An arginine on a loop of the target, a bacterial DUF488 domain-containing protein, sits at the heart of this site, where both chains of an antibody Fv reach it.

Target: MTKPPFPASHLRVKRAYEPAASDDGTRLLVDRLWPRGLSRDKADVSDWLKDIAPSTALRQWFGHDPDRWAEFQHRYEIELQQHPSELERIRALAKKQTVTLVYGAHDELHNNAVALRNFLLRGKAGRSAIQKD

Starting design: VH: QVQLQQSGPRLVRPSQTLSLTCAISGDSVTSRDRIWSWIRQSPSRGLEWLGRTFYVSTWYDDYAVSVKSRITVNPDTSRNQFTLQLNSVTPEDTALYYCARDGESDSGGGHPFAYWGQGTLVTVSS VL: QSALTQPASVSGSPGQSITISCTGTSSDDGDIDRVSWYQQHPDKAPKVLLYEVSFRPSGVSSRFSGSKSGNTASLTISGLQAEDQADYHCSSWLSNDEDVFGGGTKLTVL

Computed backbone of the complex, before any changes:
């Protein structure tokens, strides 16, 4: 088992509609669209990394269907490989401090922020998630 | 099936408060992430979004800047409804008023106004 | 000022394709990606046709399609039919957290 490139406890996920807390550290919104009904002040995000979010087509195809979760992670990993500078920015921050990936989805287990966190913890190049079981 | 049923007065005098109710069936006003909105329509201004309320861990609301000083949208969890209160009305507030709920989405974006009440025509005159 | 601009009216003959535009005042926040389209017949509540530019809810005819280019979203109606005569509204969510509607477009089928 390889070590994560930073302490795993430094990279968290949290729903945008939950109140921000000081121990969230740097809060990065990773959705393509701003969470509807949430003002910028209430969201209290440090930055909006919308380009790292899944493409619109992928998000709509996934629809948060649990049966599509494994394939969603695989396709999203391919998209993430097109954003190496943004990935390295997040990893560099997580080496030094807490980073919270903020997302809007209702499903707290099967969403883009969880998939992004899993990808970031596996290493610099990232590996395919297709080998499950 | 989600249905929105409106009620309220058809005539309100200037300077009074306009109050409308939107009763919900097939859903709960406390359903997580559901956005409950008021929209009005007039020949001169077309469709105007007025405000919304929604529940997550607490209640959130947002109001259009044009009415922010005069408007309140209140949930009523015991009756499973939400209300519009618009204070200090003038003849310019004469319009067809709609309540609406957003459509199915849990990604935090792209929520259309998918369910509409039947509309309530409110006239503001002496 | 209105954040979403639509033509006041458009017309077409049965069988033609027509396009209705919806132009925003700012594209920096990606607001045009949230555009929804509504059809409204006389004395009826609006009915959603499209959201997120091009996504069509179940039950909406494939004759209705959407696209965007720059700061403009477009609704295209192909194979124009008499029952398409209605008002058409675009809407979006502004960076200041308000929902907004365009001024509306009256479609006349000749």

Nothing here is measured in a lab: structures and outcomes alike are computed. Binder residues are marked HC (heavy chain) or LC (light chain), and unmarked residues are the target's. Numbering runs sequentially along each chain, not by an antibody scheme.

That arginine is Arg36, initially paired with LC Asp99. Elsewhere, CDR-H1 meets Arg15, His106 and Glu108, CDR-H2 covers Tyr17, and CDR-L2 reaches the helix bearing Arg59. Each variant is built on the incumbent, the best design so far.

## HC G108F

Relative to the start, HC G108F makes a better predicted binder. The CDR-H3 glycine offers a backbone hydrogen bond to Arg36. The phenylalanine instead lies against Tyr17 and His106, while HC Gly109 takes over bonding to Arg36. The ring plausibly adds buried surface without leaving the arginine unattended. This variant becomes the incumbent.

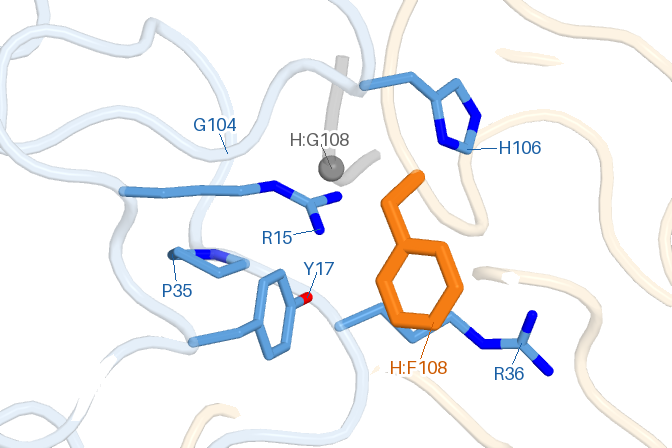
HC G108F, with the old residue in gray, the new in orange, and target residues including Tyr17, Arg36 and His106 in blue. Here and below, any dashes link polar atoms that lie close in one sampled model; some don't hold up in repeat predictions, and the text doesn't count them.

## HC D33Y/LC D33I

If you make HC D33Y/LC D33I, predicted binding drops sharply. In the incumbent, HC Asp33 forms a salt bridge with Arg15 and a hydrogen bond with His106, while LC Asp33 rests against Leu33. The variant cannot be placed reliably on the target, so its contacts are unknown and neither edit can take the blame alone.

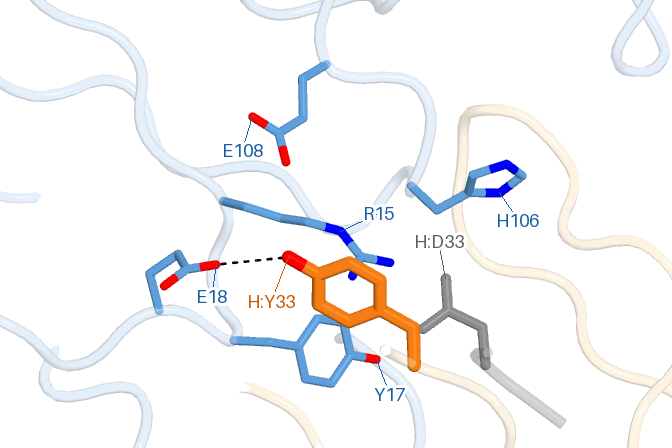
HC D33Y near Arg15, Tyr17 and His106.

## HC R32N

The binder bearing HC R32N is predicted to underperform the incumbent. This CDR-H1 arginine pairs with Glu108, despite sitting near the like charge of Arg15. The shorter, neutral asparagine finds no lasting contact, suggesting that the salt bridge is worth more than the repulsion costs.

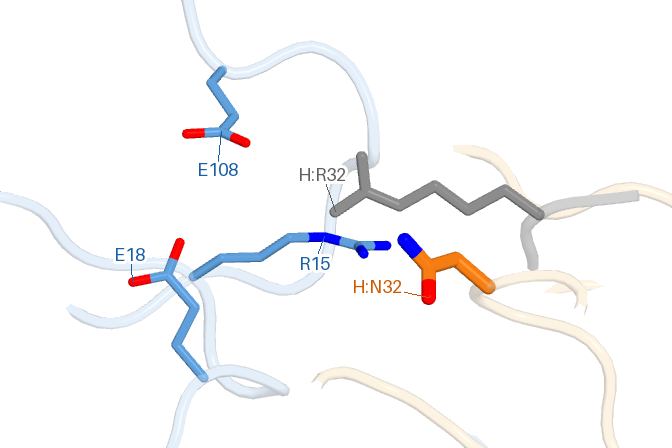
HC R32N with Arg15, Glu18 and Glu108.

## HC F54V/LC E52I

On this prediction, HC F54V/LC E52I would make binding much weaker. HC Phe54 covers Tyr17 and Gly37, while LC Glu52 touches Leu33 and pairs with Arg59. Removing both a ring and a charge may be too much, but the variant yields no trustworthy structure to check.

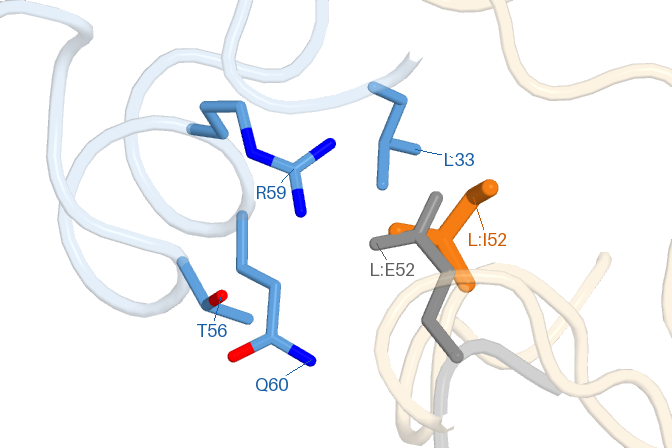
LC E52I among Leu33, Thr56, Arg59 and Gln60.

## HC D33F/LC W93V

Variant HC D33F/LC W93V is modelled as roughly equivalent to the incumbent. HC Phe33 gives up the aspartate's hold on Arg15 and His106, and LC Val93 only grazes Arg36, where the tryptophan lay against both Trp34 and Arg36.

The binder also shifts, bringing HC Arg32 to His106 and HC Asp102 into a salt bridge with Arg36. Those gains may offset the losses. The incumbent stays.

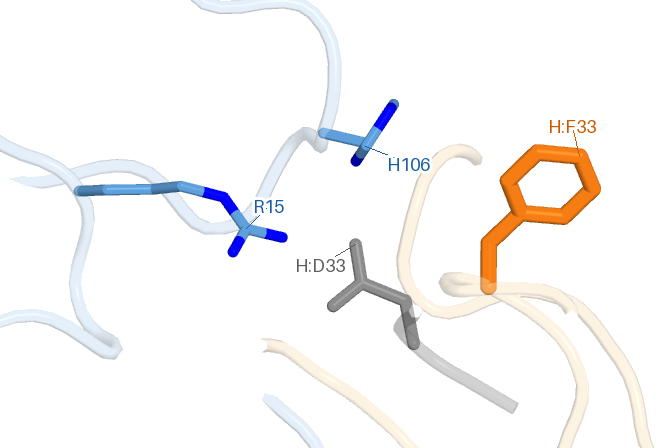
HC D33F beside Arg15 and His106.

## HC F113L

The HC F113L variant is one to drop, with weaker predicted binding. Both side chains merely brush Arg36, so direct contacts do not explain it. The effect may pass through the shape of CDR-H3, since HC Asp106 loses its salt bridge to Arg59 and HC Gly109 its bond to Arg36.

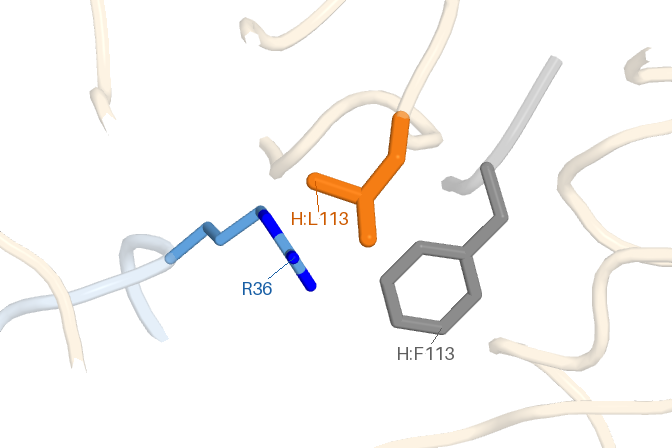
HC F113L next to Arg36.

## HC D33F

Relative to the incumbent, HC D33F alone makes a poorer predicted binder. The ring leans on Arg15 and His106 but cannot reproduce the aspartate's salt bridge or hydrogen bond, and HC Phe108 leaves Tyr17. An acid seems to suit this spot in the incumbent's orientation, although the shifted variant with LC W93V tolerates its loss.

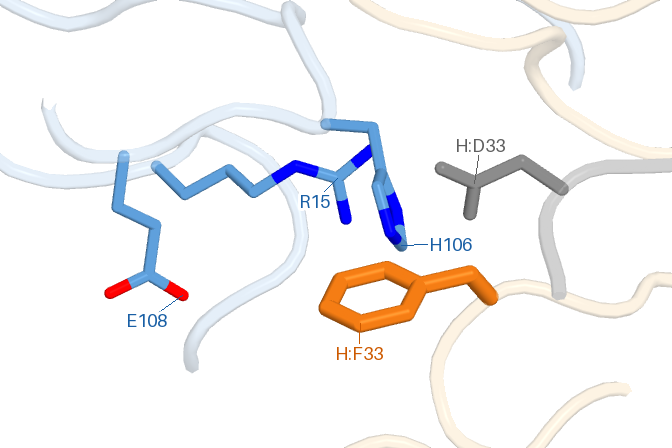
HC D33F with Arg15, His106 and Glu108.

## LC E52Q

If you make LC E52Q, computed binding goes down. Glutamine keeps the contact with Leu33 but turns the salt bridge with Arg59 into a neutral hydrogen bond. The two side chains are nearly the same shape, which points to charge, though CDR-H3 contacts also rearrange.

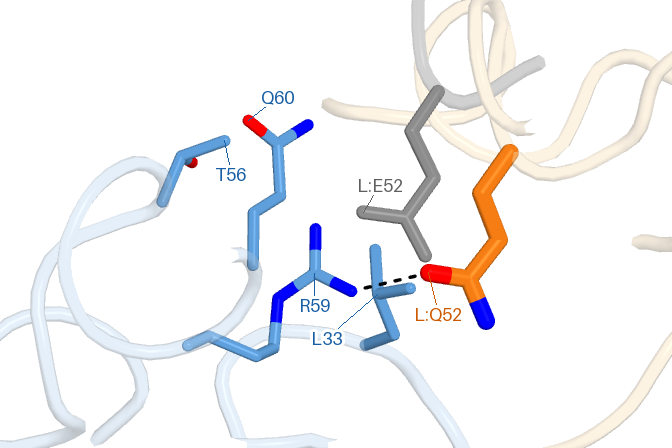
LC E52Q near Leu33 and Arg59.

## HC V56A/LC D97N

The binder bearing HC V56A/LC D97N is predicted to outperform the incumbent by a wide margin. HC Ala56 touches Tyr17, as the valine did. In CDR-L3, the aspartate engaged only Ser39, whereas the asparagine lies along Gly37 and Ser39 and hydrogen-bonds to the Leu38 backbone. HC Arg32 also gains hydrogen bonds to His106.

An amide can both donate and accept hydrogen bonds, which may suit exposed loop backbone, but neither edit is tested alone. Both carry forward.

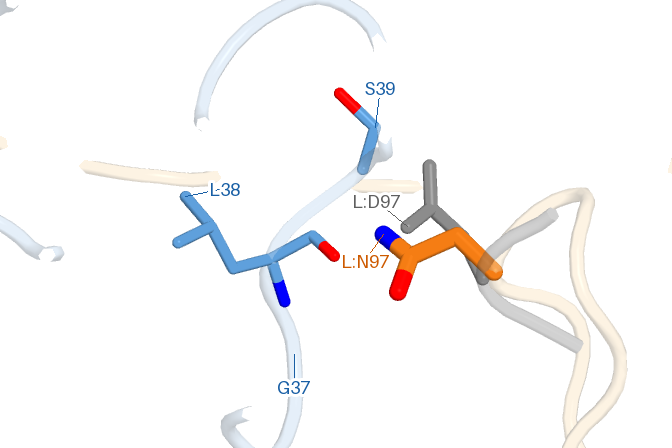
LC D97N alongside Gly37, Leu38 and Ser39.

## HC F54L/HC S57P

On this prediction, HC F54L/HC S57P would weaken binding. Leucine retains the phenylalanine's contacts with Tyr17 and Gly37, while proline nearly loses the serine's contact with Glu18. Farther off, HC Asp102 no longer pairs with Arg36. The missing ring, a stiffer CDR-H2, or both could be responsible.

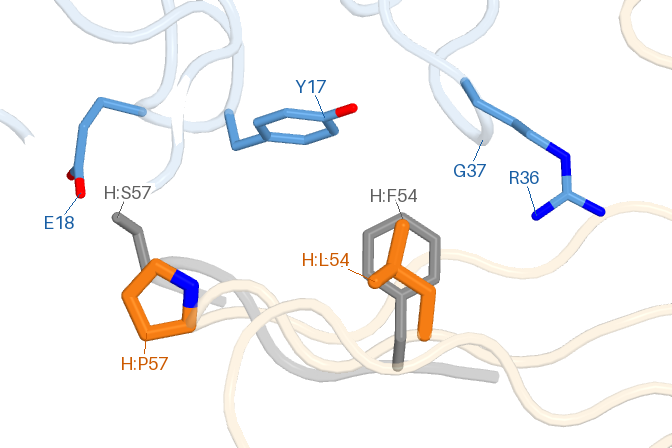
HC F54L/HC S57P with Tyr17, Glu18, Arg36 and Gly37.

## HC R32N revisited

On the current incumbent, variant HC R32N is modelled as a compromised binder. This time the asparagine does reach His106, keeping part of the arginine's hydrogen bonding there. It still cannot form a salt bridge with Glu108, which strengthens the case for a long, positive side chain.

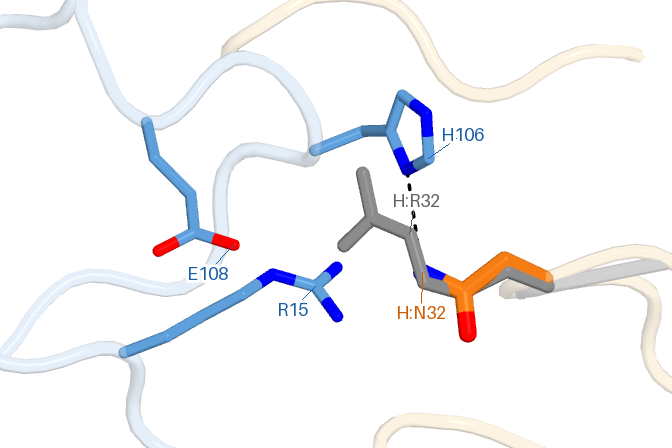
HC R32N among Arg15, His106 and Glu108.

## HC S107G

The HC S107G variant brings no real gain or loss in predicted binding. The serine rests on Arg59, while the glycine only skims Gly104, Ala105 and His106. HC Asp106 picks up a salt bridge to Arg59, perhaps compensating. The edit is not kept.

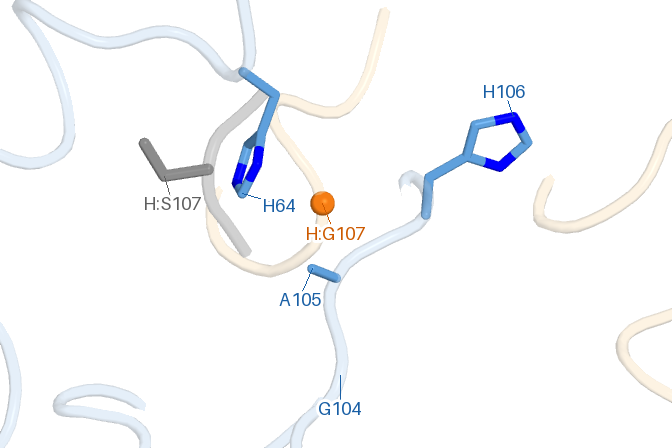
HC S107G near His64, Gly104, Ala105 and His106, with the old binder laid onto the new pose.

## HC R32D/LC F55K

Relative to the incumbent, HC R32D/LC F55K makes a far poorer predicted binder. HC Asp32 loses the arginine's pairing with Glu108 and hardly reaches His106. LC Lys55 contacts Gln60, as the phenylalanine did. Reversing the charge near Glu108 is the likelier culprit given HC R32N, but the lysine may contribute.

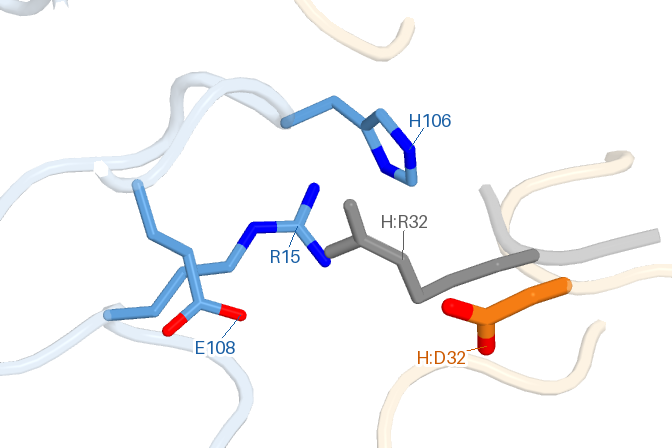
HC R32D with Arg15, His106 and Glu108.

## HC G109Y/LC V53A

If you make HC G109Y/LC V53A, predicted binding goes up. HC Gly109 has no persistent contact in the incumbent, and the tyrosine only grazes Asp31, Leu33 and Arg36. Neither side chain at LC position 53 steadily engages the target.

The benefit may be indirect: LC Arg34 gains contact with Leu33 and a hydrogen bond to the Trp34 backbone, and LC Trp93 settles against Trp34. The edits cannot be credited separately, and both are kept.

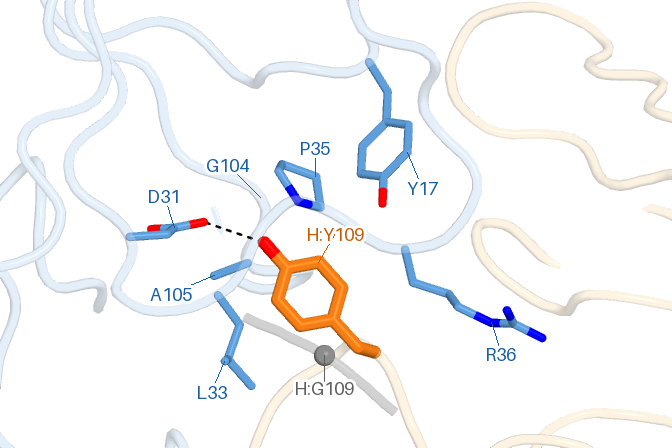
HC G109Y near Asp31, Leu33 and Arg36.

## What the target wants

The best design overall carries HC V56A/G108F/G109Y and LC V53A/D97N. Its interface is confidently modelled, and it is predicted to bind far better than the start.

Final design: VH: QVQLQQSGPRLVRPSQTLSLTCAISGDSVTSRDRIWSWIRQSPSRGLEWLGRTFYASTWYDDYAVSVKSRITVNPDTSRNQFTLQLNSVTPEDTALYYCARDGESDSFYGHPFAYWGQGTLVTVSS VL: QSALTQPASVSGSPGQSITISCTGTSSDDGDIDRVSWYQQHPDKAPKVLLYEASFRPSGVSSRFSGSKSGNTASLTISGLQAEDQADYHCSSWLSNNEDVFGGGTKLTVL

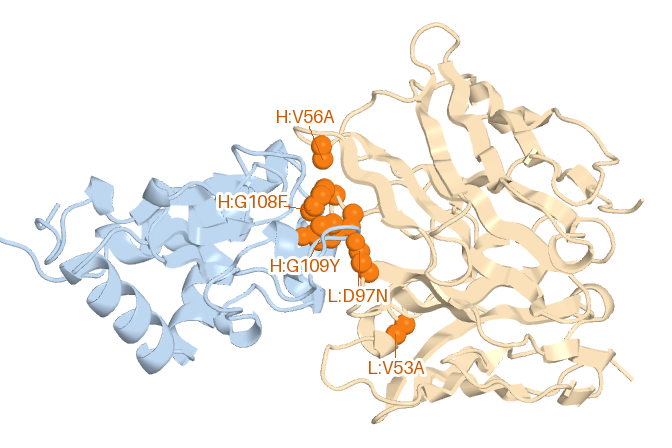
The final complex, with the target in pale blue, the binder in pale orange and side chains that differ from the start as orange spheres.

The predictions favor matched charges: arginine at HC 32 for Glu108, aspartate at HC 33 for Arg15, and glutamate at LC 52 for Arg59. HC Asp102 and LC Asp99 hold Arg36 in the final model, though neither is varied.

They also favor aromatic packing on the target's loops. HC Phe108, which ends up against Ala105, is the one gain traced to a single edit. HC Phe54 covers Tyr17 and LC Trp93 spans Trp34 to Gly37, though both are only edited in pairs. Alanine at HC 56 with an amide at LC 97 is favored as a pair, as is tyrosine at HC 109 with alanine at LC 53.

The predictions argue against neutralizing or reversing the charges at HC 32, HC 33 and LC 52, even if a shifted binder can sometimes absorb a loss. They also disfavor trimming HC Phe113 to leucine, however little it touches the target.